# Substitutions in a minibinder against a response regulator

The target is a response regulator from Betaproteobacteria, possibly a single domain of it.

Target sequence: MAGHRVLLVEDNALNQELATDLLGDVGLQPELAANGAEAVAAVQRKRYDLILMDVQMPVIDGLEATRRVRLLPGYEETPILATTASAFEEDRKRCLEAGMDDFVAKPIDPALLRGALARWLP

Starting minibinder: MKLVIKKPRYSIFQISEDEYVLEVTFAFGDDRLSAVSLITKEEYEALRDGKNVLYEIVRKNAEKGNGNYFDIPKGKQLTSEETVEEFLKKQQ

Co-folded model of the target and the binder:
């Protein structure tokens, strides 16, 4: 897993710190975006191998940020994993329709995060 | 029917000369959500040719009510082919 460029999109500082620590345990040092607008700007400046996208963010939420990212050249197949506290049936459909690939529930379980990373960052 | 495209996130099956079915998947832990819809030959050809139109097709079909969603829990173990077969049964 080391050597992959990961973007962590999260507006909550405690969740940023937790996710960064968990990614560090598997050899990943993520770059941070605090909202959807920063995420869209970041992907235009650098190529990322995986994006962890908080779904529920103010102004530009994770669904809208994902839709914008998917329109950019080179991001058609980049793994975008939803992070969310809510995973009701309608939320899952919205994630699929926006172009997200997988899901990690918050609070993030280290084993489930590792499993999702292993599916998308072989 | 015949699998004509297989990608990590989607599969396309050819049902007849001019009929194609798109299956797009979203993992959800050990579960899978699949959106299944008929697509045109032109849409199949665009995807075959590498054009960036997958999620435009998915959103269009969702807006028109053309997509069918299948929630596949781990214990169900439904393959993409089986999911498309269930979709086709519903079209009758």
């Amino acid at each position: 897993m080391a050597g992959h460029r990961v973007l962590l999109v999260e507006d909550n500082a405690l969740n940023q710190e937790l996710a960064t620590d968990l990614l560090g345990d598997v050899g990943l040092q993520p770059e941070l975006a605090a909202n959807g607008a920063e995420a869209v700007a970041a992907v235009q400046r650098k190529r990322y191998d995986l994006i962890l996208m908080d779904v529920q963010m103010p102004v530009i939420d994770g669904l809208e940020a994902t839709r914008r990212v998917r329109l950019l050249p080179g991001y058609e197949e980049t793994p975008i994993l939803a992070t969310t506290a809510s995973a009701f049936e309608e939320d899952r459909k919205r994630c699929l329709e926006a172009g997200m690939d997988d899901f990690v529930a918050k609070p993030i379980d280290p084993a489930l995060l590792r499993g999702a990373l292993a599916r998308w960052l072989p | 029917m015949k699998l004509v495209i297989k990608k990590p996130r989607y599969s396309i099956f050819q049902i007849s000369e001019d009929e194609y079915v798109l299956e797009v998947t979203f993992a959800f832990g050990d579960d899978r959500l699949s959106a299944v819809s008929l697509i045109t030959k032109e849409e199949y050809e665009a995807l075959r040719d590498g054009k960036n139109v997958l999620y435009e097709i998915v959103r269009k079909n969702a807006e028109k009510g053309n997509g069918n969603y299948f929630d596949i829990p781990k214990g169900k173990q439904l393959t993409s082919e089986e999911t498309v077969e269930e979709f086709l049964k519903k079209q009758q």

All structures and effects described here are computed, and none comes from a binding measurement.

## A to Q at position 35

The binder's A35, on a strand, rests against target L96. Replacing it with Q is predicted to stabilize the complex, and this mutant becomes the working design. Q35 touches the same leucine, perhaps covering it more fully with its longer side chain.

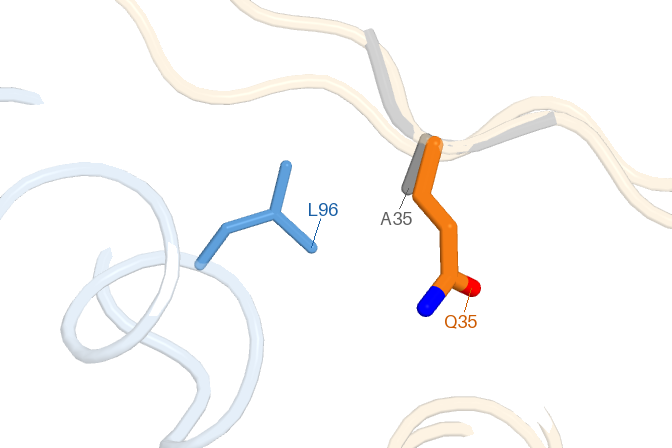
A to Q at position 35 beside target L96, with the old side chain gray, the new one orange and target residues blue. Here and below, any dashes link polar atoms that lie close in one sampled model; the discussion ignores those that don't recur across predictions.

## A to P at position 27, R to E at position 59

Binder A27 forms a backbone hydrogen bond with target D101, while R59 lies against target R67 and E97. The pair is a predicted loss and is dropped. P27, which lacks an amide hydrogen, loses the backbone bond, and E59 only grazes its neighbors. Either change could be responsible.

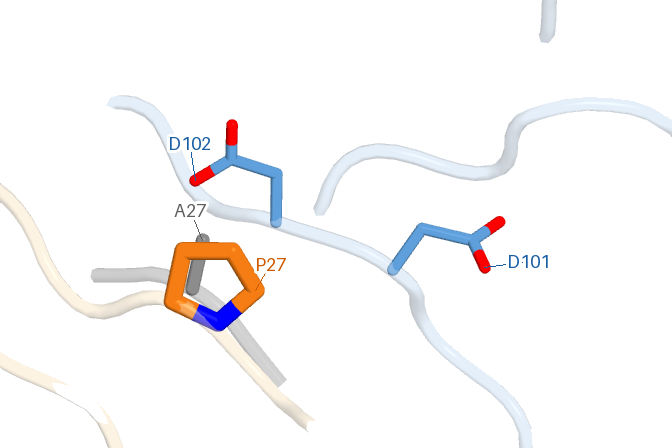
A to P at position 27, with target D101 and D102.

## Y to N at position 69, D to E at position 71

Binder Y69 touches target K93 and hydrogen-bonds to E97; D71 forms a salt bridge with target R92. The modelled interface deteriorates, so the working design stands. N69 loses the hydrogen bond, probably for lack of reach. E71 keeps the bridge but meets the like charge of target E89.

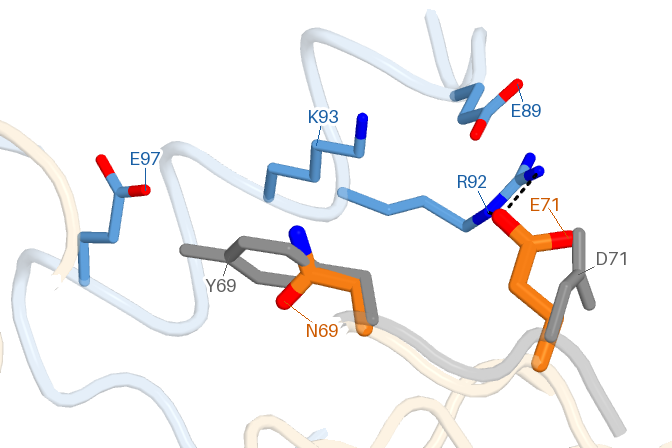
Y to N at position 69 and D to E at position 71, with target E89, R92, K93 and E97.

## R to E at position 9, L to R at position 33, S to D at position 34

Binder R9 bridges to target D101 and bonds to the backbone of E77. L33 lies across target R92, K93 and L96, and S34 skims L96. This mutant is expected to reduce affinity sharply and is discarded. It cannot be placed reliably on the target. Repulsion is plausible, since E9 would face acidic residues and R33 basic ones.

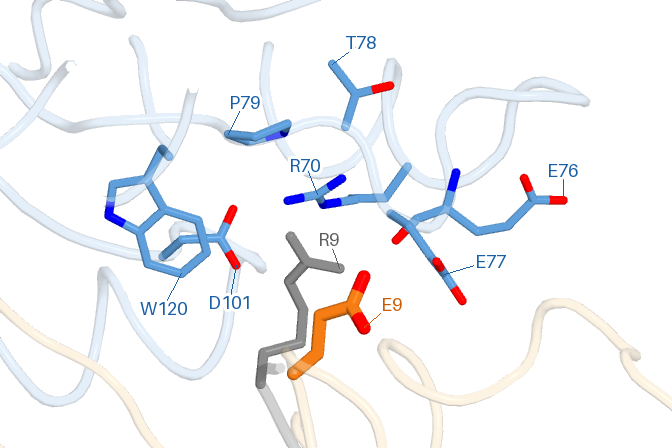
R to E at position 9, overlaid on the earlier design's pose, with target residues including E77 and D101.

## R to F at position 9, N to D at position 52

Besides R9 and its salt bridge, this mutant alters the binder's N52, a loop residue that bonds to the backbone of target R70 and touches E76. A large predicted loss rules it out. F9 touches only target E77, while D52 bonds to target G74 instead and puts negative charge beside E76. New backbone bonds from binder V53 and L54 to E76 apparently cannot compensate.

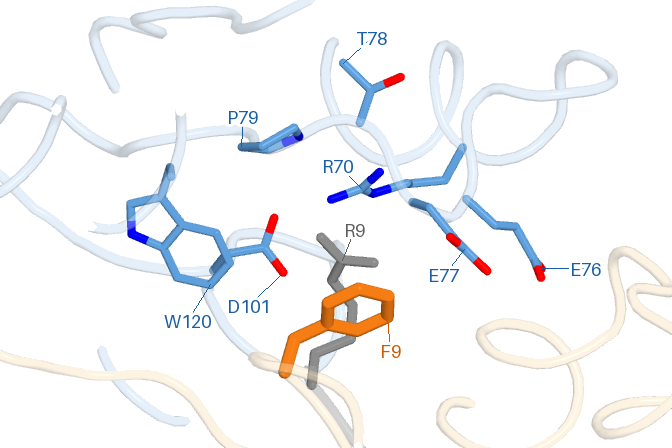
R to F at position 9, with target residues including E77 and D101.

## N to H at position 52, R to W at position 59

Binder N52 holds the backbone of target R70, and R59 sits against target R67 and E97. The substitutions are predicted to destabilize the complex strongly and are not kept. H52 gives up the bond and touches target P73, while W59 reaches target L71. Nearby contacts shift too, suggesting that the rings displace this part of the binder.

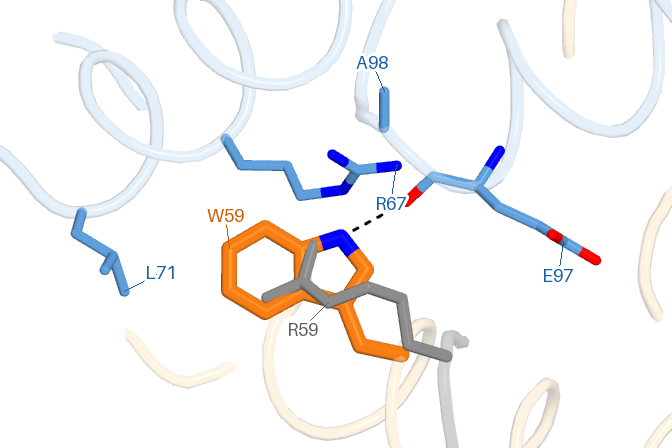
R to W at position 59, with target R67, L71, E97 and A98.

## S to V at position 34

The binder's S34 makes only glancing contact with target L96. With V there, the modelled interface deteriorates, and S stays. V34 is just as marginal a neighbor, so the contacts offer no clear explanation.

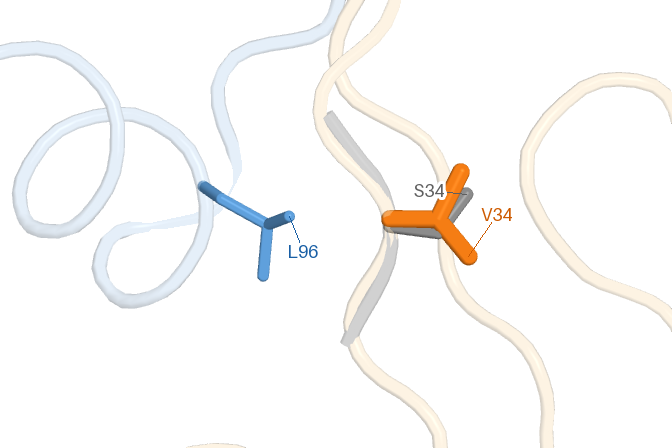
S to V at position 34, with target L96.

## V to M at position 58

Binder V58, on a helix, sits against target E97. The mutant is expected to reduce affinity greatly and is set aside. M58 also reaches target L96, but binder V24 loses contact with that leucine. The longer side chain may crowd a space that suits valine.

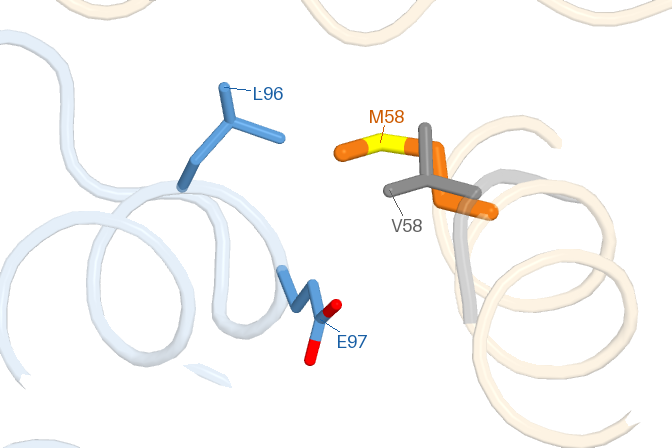
V to M at position 58, with target L96 and E97.

## F to M at position 26, D to E at position 71

Binder F26 nestles among target R92, C95, L96, M100, D101 and D102, and D71 pairs with target R92. Together the substitutions give a predicted gain and enter the working design. M26 keeps these neighbors except D102, and E71 retains the bridge, although binder V24 and Q35 lose contact with target L96. Flexible methionine may fit the hollow better, but neither substitution is tested alone.

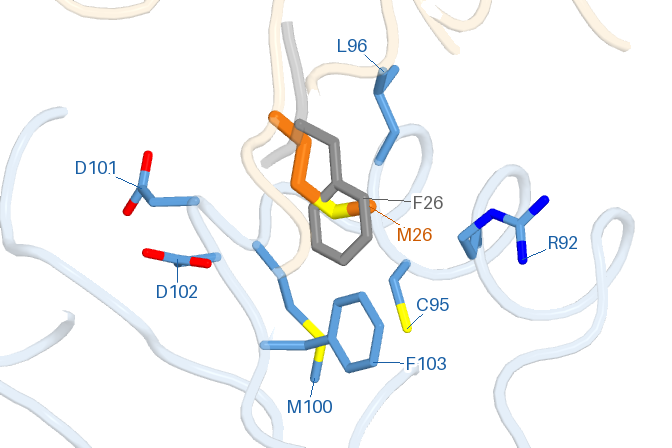
F to M at position 26, with target residues including C95, L96 and M100.

## L to E at position 33, A to G at position 62, E to V at position 71

Binder L33 covers target R92, K93 and L96, A62 touches target E97, and E71 bridges to R92. The modelled interface deteriorates badly, and the mutant is dropped. E33 takes over the salt bridge, but G62 and V71 hardly reach the target. The new charge pair probably cannot repay the lost packing, and glycine may also loosen the helix.

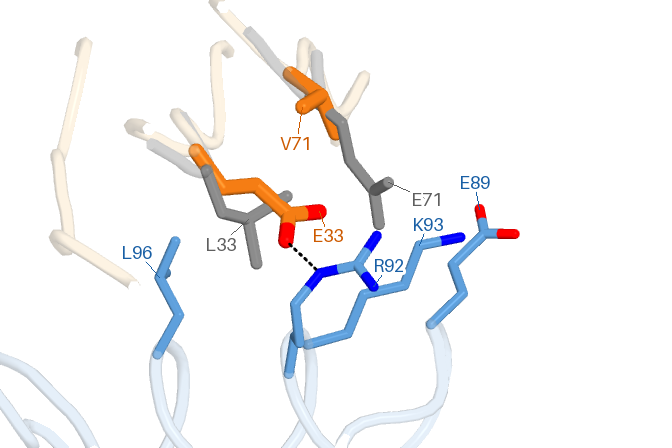
L to E at position 33 and E to V at position 71, with target E89, R92, K93 and L96.

## E to L at position 19, F to V at position 28

Binder E19 has no lasting contact with the target, whereas F28 touches target R92 and F103. Predicted affinity is essentially unchanged, and neither substitution is adopted here. L19 stays off the interface and V28 keeps the ring's partners. A new salt bridge from binder D30 to target R119 brings no evident benefit.

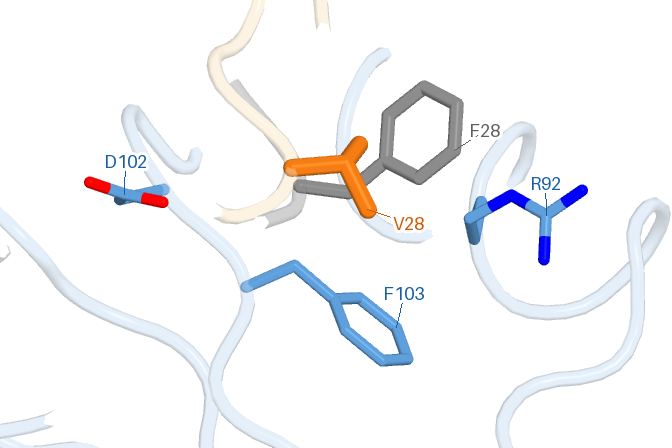
F to V at position 28, with target R92, D102 and F103.

## Y to M at position 55

The binder's Y55 leans on target R70 and G99. M leaves the modelled interface about as good as before, and Y is retained. M55 keeps those contacts and adds target E97, suggesting that bulk matters more here than the ring.

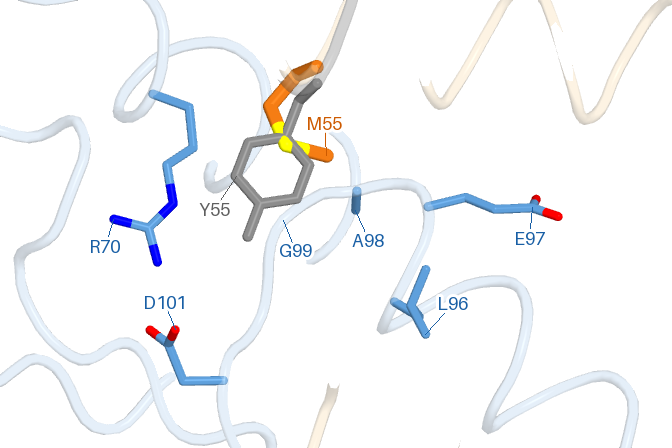
Y to M at position 55, with target residues including R70, E97 and G99.

## F to V at position 28

Binder F28, against target R92 and F103, now changes alone. The predicted effect is neutral, so the working design stays as it is. V28 reaches both residues, so a smaller hydrophobic group seems sufficient.

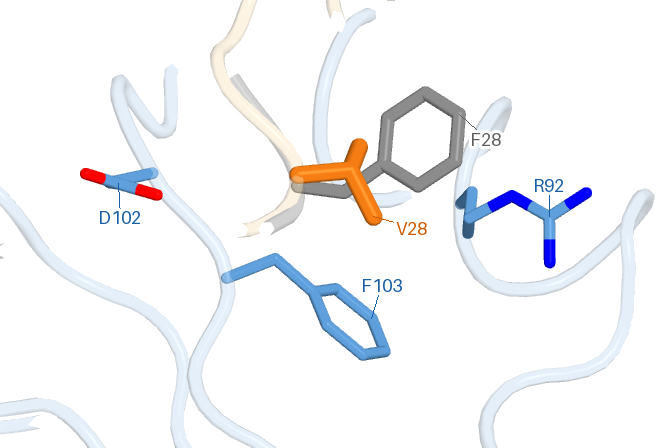
F to V at position 28, with target R92, D102 and F103.

## K to Y at position 7, F to N at position 28, Y to V at position 69

Binder K7 has no persistent partner, F28 touches target R92 and F103, and Y69 bonds to target E97. This mutant is a large predicted loss and goes no further. Y7 finds no partner, N28 loses F103, and V69 cannot make the hydrogen bond. Weaker nonpolar packing and the missing bond may both contribute.

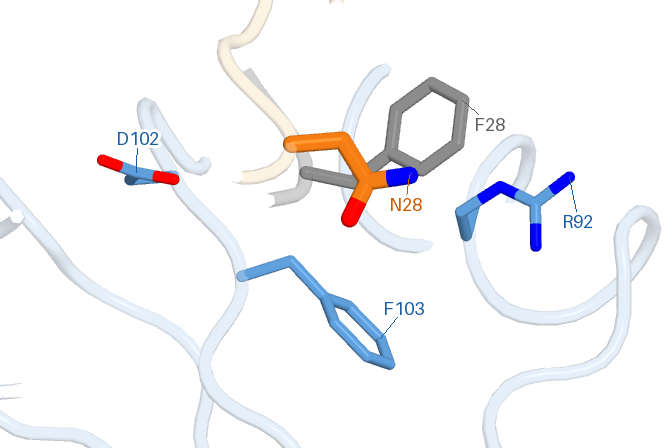
F to N at position 28, with target R92, D102 and F103.

## K to Y at position 7, N to V at position 52

Binder K7 has no regular contact, while N52 bonds to the backbone of target R70. The pair is predicted to destabilize the complex and is rejected. Neither new residue engages the target. The missing R70 bond is the likelier cause, as it disappears with D and H at position 52 too, though always alongside another substitution.

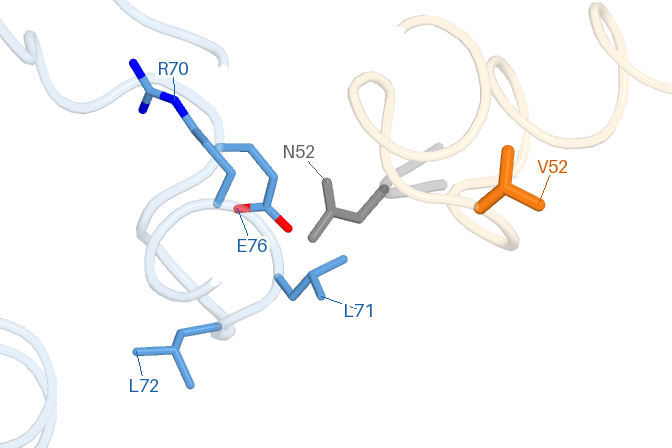
N to V at position 52, with target R70, L71, L72 and E76.

## P to R at position 8

The binder's P8 sits in a loop without a consistent target contact. Expected affinity hardly moves with R, and P stays. R8 reaches target W120, but the freedom of a long, flexible side chain may offset that contact.

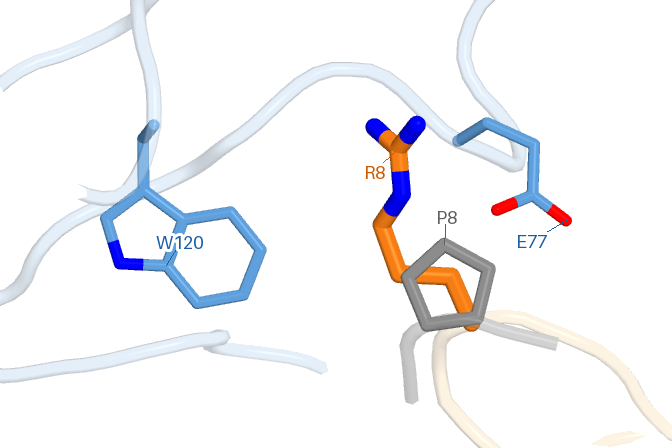
P to R at position 8, with target E77 and W120.

## F to V at position 28, E to P at position 56, G to A at position 67

Binder F28 touches target R92 and F103; E56 and G67 have no stable target contacts. The combination is expected to enhance affinity and becomes the working design. V28 now touches only R92, P56 brushes target L71, and A67 remains clear of the target. Since V28 alone is neutral, the gain probably involves P56 or A67, which may stiffen the binder's helix and loop.

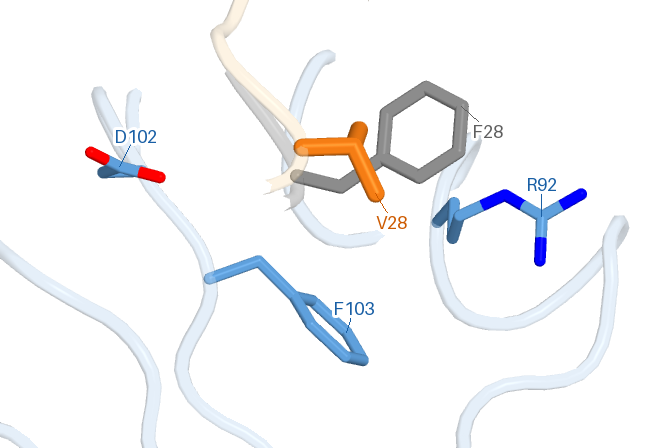
F to V at position 28, with target R92, D102 and F103.

## D to N at position 49

Binder D49 lies on a helix with no sustained target contact. Removing its charge brings no appreciable predicted change, and D is kept. N49 likewise finds no partner, which probably explains the indifference.

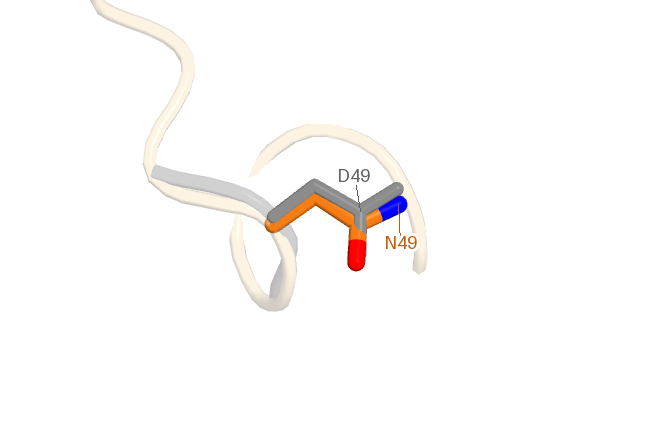
D to N at position 49, with no target residue close enough to draw.

## The resulting design

The best design overall carries M26, V28, Q35, P56, A67 and E71. Its interface is modelled with confidence, and its predicted binding is far better than that of the starting minibinder.

Final sequence: MKLVIKKPRYSIFQISEDEYVLEVTMAVGDDRLSQVSLITKEEYEALRDGKNVLYPIVRKNAEKGNANYFEIPKGKQLTSEETVEEFLKKQQ

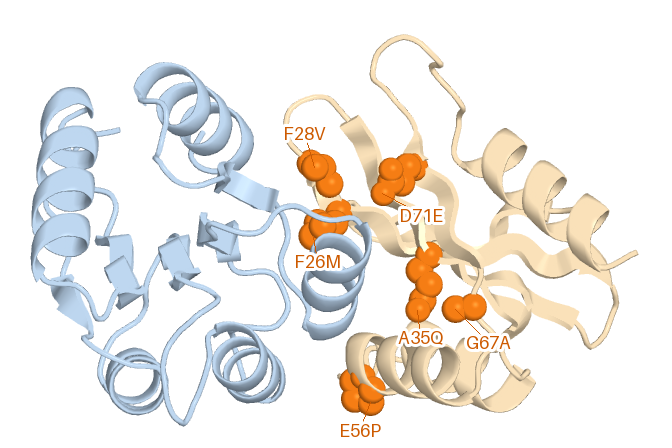
The final complex, with the target pale blue, the binder pale orange and side chains that differ from the start as orange spheres.

## What the predictions favor

The predictions favor nonpolar binder residues around target R92, C95, L96 and M100: M at position 26, L at 33, and V or F at 28. Against target E97 they favor compact V58 and A62, while position 55 accepts Y or M beside target R70 and G99.

Polar contacts surround this core. Binder R9 pairs with target D101, and an acid at position 71 with target R92. The backbone of binder A27 bonds to D101, N52 to the backbone of target R70, and Y69 to target E97. Most evidence for these comes from combined substitutions, so their individual worth is uncertain.

The predictions argue against M at position 58 and V at 34 and, less directly, against proline at 27, charge at 33, and replacing R9, N52, R59 or Y69. Extra contacts alone do not ensure a predicted gain, least of all when they displace existing ones.